Nanobody mutations against a YdhG-like domain-containing protein

The target was a YdhG-like domain-containing protein from Chloroflexota, and the sequence used may represent one domain of it.

Target sequence: MAEPKTKPTDQPVAEFIDSFSDVQKRQEYWTIYRIMQEVSGAPGQMWGTSIVGFGKYAQTGSDGKTNDWPLIGFSPRKQALTLYLFVQDLPEASSLLANLGKHSVSKGCLYIKRFGDVDLPTLTDLIKVAYQNAVKNHLS

Starting nanobody (VHH) sequence: EVQLVESGGGLVQAGESLRLSCAASGSLDNPLLVGWYRQPPGKQREGVAAIYIFGLTGYAESVKGRFAISKANAKNTVYLQMNSLRPEDTAVYYCKVLEGGQTYWGQGTQVTVSS

The site was mostly helical, comprising the target stretch from Q27 to E38 and a second from F115 to K128. All structures and outcomes described here were predicted by computation, and none was measured experimentally. Residues are numbered sequentially along each chain, without an antibody numbering scheme. Each mutant was made from, and compared with, the best design up to that point, called the baseline.

(1) L98F altered a CDR3 leucine of the binder that only grazed target E38. The mutant ranked worse, and the starting design remained the baseline. No reliable binding pose emerged, so the phenylalanine's contacts were unknown. A rigid aromatic ring may have fitted this position less well than leucine.

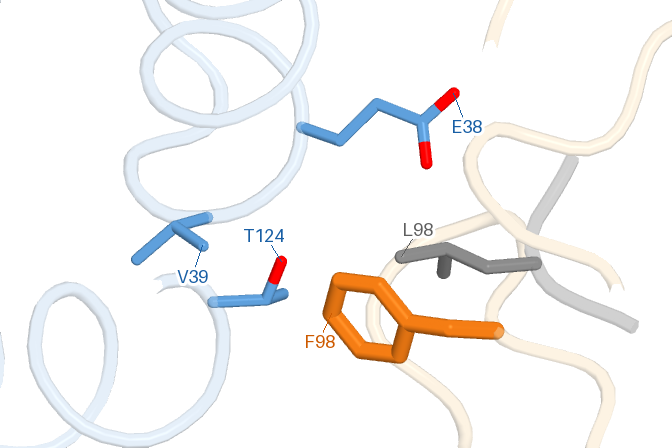
Binder mutation L98F near target E38, V39 and T124, with the old side chain in gray, the new one in orange and target residues in blue. Dashes in these pictures mark polar contacts in a single prediction; the description keeps to bonds found in a majority of the models.

(2) L32V shortened a CDR1 side chain that lay against target R34, I35 and E38. This design also ranked worse and could not be placed on the target with confidence. Valine preserves hydrophobic character but has less reach, which may have been a cost in this particular background.

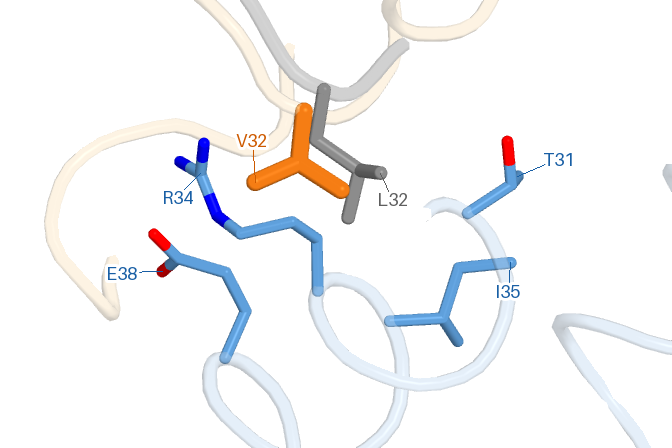
L32V with target T31, R34, I35 and E38.

(3) F54L+L56Y changed CDR2, where F54 rested against target Q27 and W30, and L56 against target T31 and F115. The pair ranked worse, with an uncertain pose. Losing the ring beside W30 or adding a bulkier one beside F115 could have been responsible, but the effects could not be separated.

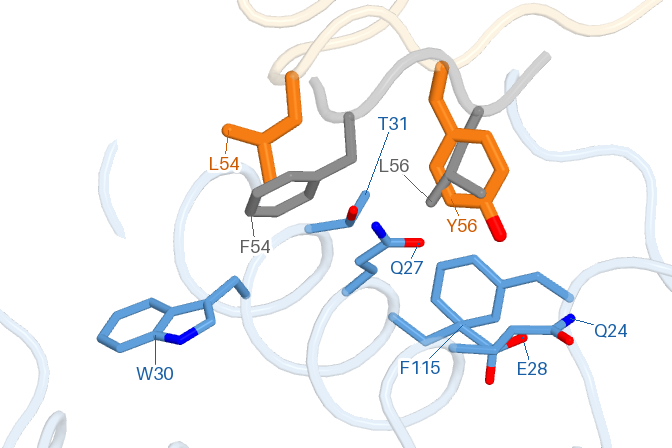
F54L+L56Y with target Q27, W30, T31 and F115 among the surrounding residues.

(4) Y52F removed the hydroxyl from a CDR2 tyrosine that nestled against target T31, I35 and L120 and hydrogen-bonded to T124 and the L120 backbone. The result ranked worse, and the model gave no dependable complex. Because phenylalanine retains the ring, the hydroxyl's hydrogen bonds were probably important.

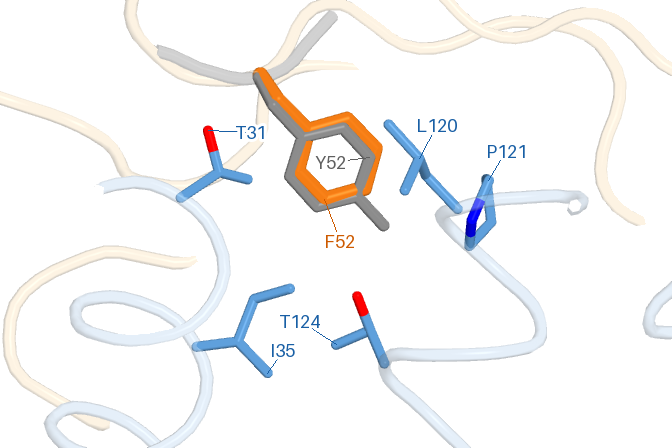
Y52F with target T31, I35, L120, P121 and T124.

(5) Y52R replaced the same tyrosine, with its ring contacts and its bonds to target L120 and T124, by arginine. It ranked worse than the baseline and its placement was unresolved. Arginine can donate hydrogen bonds, but a flexible, charged side chain likely suited the nonpolar surroundings of I35 and L120 poorly.

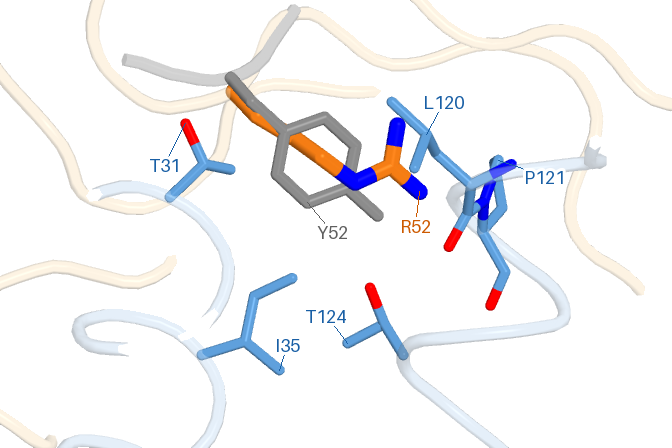
Y52R overlaid on the baseline pose, with target T31, I35, L120, P121 and T124.

(6) P31N exchanged a CDR1 proline that made only marginal contact with target R34. The mutant ranked worse and lacked a trustworthy pose. So slight a contact did not explain the result, although proline may have helped hold the loop in shape.

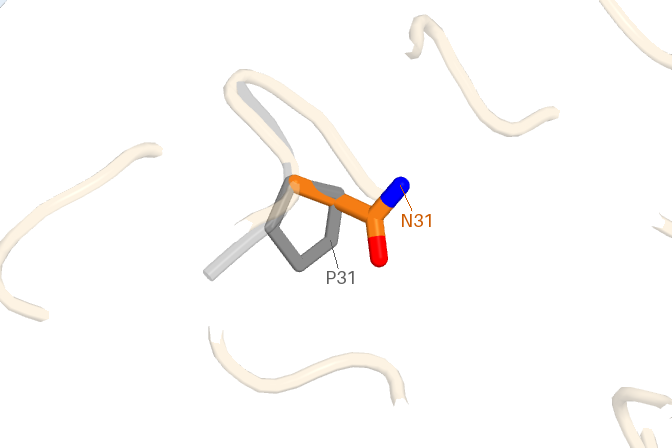
Close-up of P31N, with no target residue near enough to be drawn.

(7) Y52F+I53V combined removal of the hydroxyl that bonded to target L120 and T124 with shortening of binder I53, which leaned on target T31 and R34. The combination ranked worse, again without a settled pose. Y52F had been unfavorable alone, so little could be inferred about I53V.

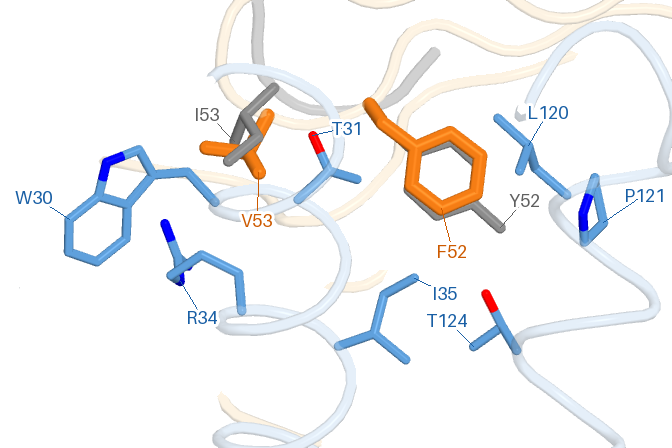
Y52F+I53V with target T31, R34, I35, L120 and T124 among the residues shown.

(8) G58V added a branched side chain at a CDR2 glycine that just brushed target L120. It ranked worse, and no convincing arrangement was found. Valine may have crowded the interface or restricted a backbone conformation available to glycine.

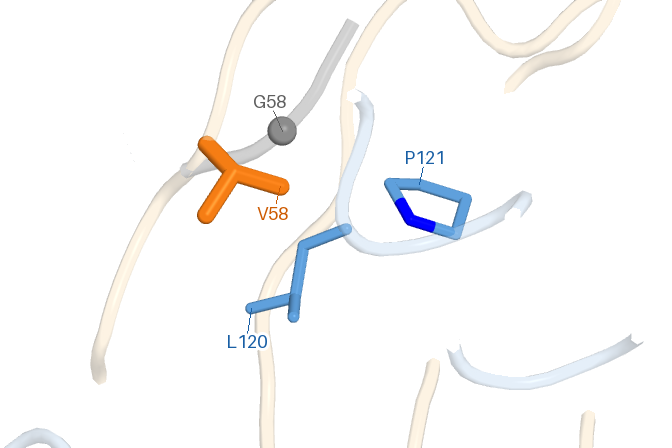
G58V beside target L120 and P121.

(9) L98K put a positive charge in place of the binder leucine at the fringe of target E38. The design ranked worse and its binding mode was indeterminate. Lysine can pair with glutamate, but proximity to an opposite charge was evidently not enough here.

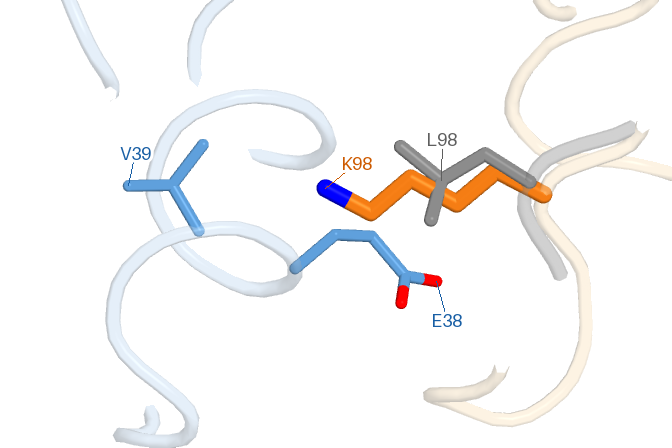
L98K overlaid on the baseline pose, near target E38 and V39.

(10) L32V+L56I changed the binder leucine lying against target R34, I35 and E38, together with the one contacting target T31 and F115. This mutant ranked better and became the baseline. V32 kept the same partners, I56 retained F115 while trading T31 for Q27, and binder L98 now sat firmly against E38. Since L32V alone had ranked worse, L56I made the difference in the presence of V32, perhaps because isoleucine's branching fitted better between Q27 and F115. Whether V32 itself helped was not established.

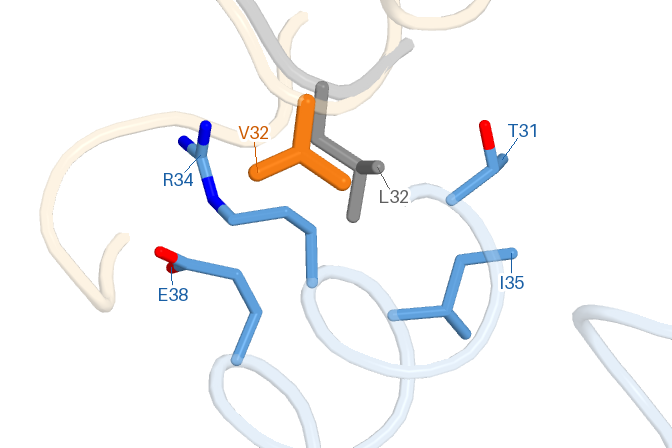
The L32V mutation of L32V+L56I, with target T31, R34, I35 and E38.

(11) N30G+I53P removed a CDR1 asparagine side chain that lightly touched target R34 and substituted proline for the CDR2 isoleucine contacting target T31 and R34. The pair ranked far worse, yielded no reliable pose and was dropped. Glycine loosens a backbone and proline constrains it, so this mutant alone could not show which change was at fault.

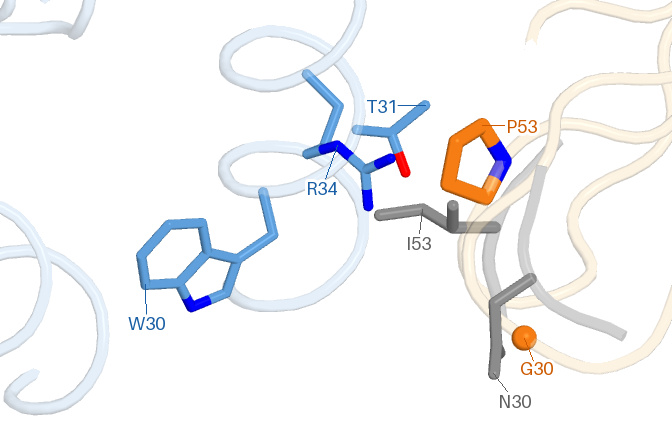
N30G+I53P overlaid on the baseline pose, with target W30, T31 and R34.

(12) I53P alone replaced the isoleucine against target T31 and R34, leaving binder N30 intact. It ranked far better and was carried forward, giving a baseline of L32V+I53P+L56I. P53 stayed against R34 but gave up T31, and N30 gained a hydrogen bond to R34. Proline may have stiffened CDR2 in a favorable shape while letting N30 engage the arginine. The contrast with the preceding mutant showed that N30G was damaging when P53 was present.

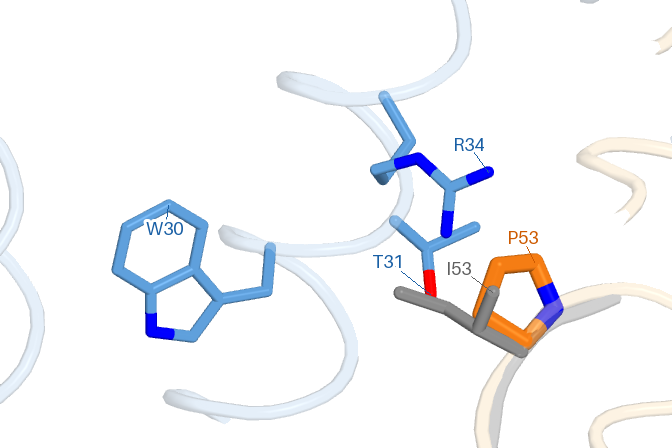
I53P with target W30, T31 and R34.

(13) E99M+G101I altered CDR3, where E99 had little contact with target E38 and the G101 backbone hydrogen-bonded to it. The mutant ranked far worse and could not be positioned reliably. A branched side chain at 101 may have distorted the backbone that met E38, though a contribution from E99M could not be excluded.

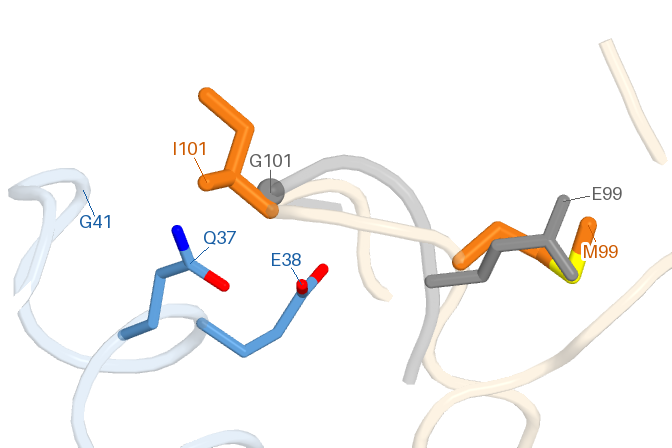
E99M+G101I overlaid on the baseline pose, with target Q37, E38 and G41.

(14) L98F was made in the current baseline, in which the leucine lay closely against target E38. It ranked far worse. F98 kept that contact and also reached target V39, so the list of partners did not account for the decline. The larger ring may have strained the fit of CDR3. Together with the earlier phenylalanine and lysine mutants, this suggested a preference for a medium-sized aliphatic residue.

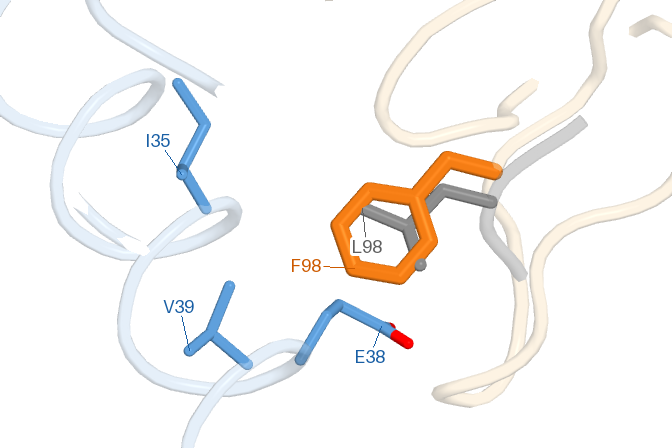
L98F with target I35, E38 and V39.

(15) P53A replaced the binder proline that rested on target R34. This mutant ranked far worse, and the baseline stood. A53 only skimmed target T31 and R34. Since proline outranked both the larger isoleucine and the smaller alanine, its advantage probably came from combining a constrained backbone with enough bulk to meet R34.

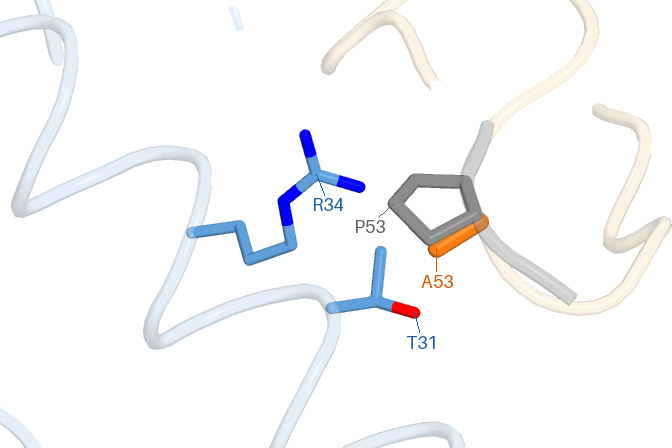
P53A with target T31 and R34.

The best design overall was L32V+I53P+L56I, which ranked far better than the start and had a confidently predicted interface.

Final sequence: EVQLVESGGGLVQAGESLRLSCAASGSLDNPVLVGWYRQPPGKQREGVAAIYPFGITGYAESVKGRFAISKANAKNTVYLQMNSLRPEDTAVYYCKVLEGGQTYWGQGTQVTVSS

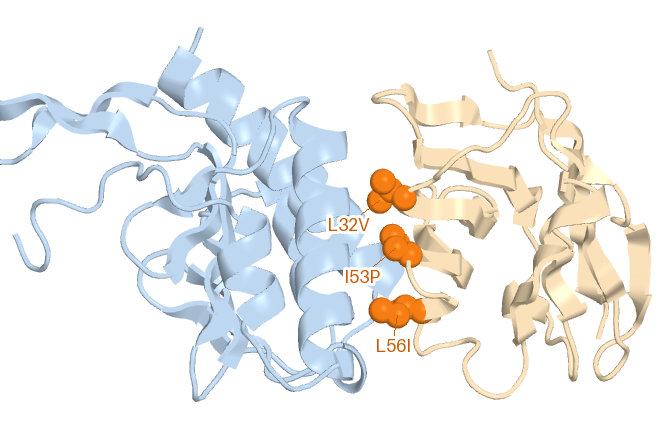
The final complex, with the target in pale blue, the binder in pale orange and side chains differing from the start as orange spheres.

For this target, the predictions favored a tyrosine at binder position 52, its ring against target T31, I35 and L120 and its hydroxyl available to T124 and the L120 backbone. Around target R34, they favored a hydrogen-bonding asparagine at 30 and proline at 53, with P31 retained nearby. Aliphatic side chains suited binder positions 32, 56 and 98: valine against R34, I35 and E38 when accompanied by isoleucine against Q27 and F115, and leucine against E38. Aromatic binder F54 covered target Q27 and W30, and the backbones of binder G100 and G101 bonded to E38, although none of these was tested singly.

Other modelled contacts were never probed by mutation. Binder L33 met target T124, the backbone hydrogen bond at binder E61 involved target D119, and target D125 took a hydrogen bond from binder Y37 and a salt bridge from binder K96.

The predictions disfavored phenylalanine or arginine at binder position 52, phenylalanine or lysine at 98, glycine at 30, asparagine at 31, alanine at 53 and valine at 58, as well as L32V on its own and the pairs F54L+L56Y and E99M+G101I.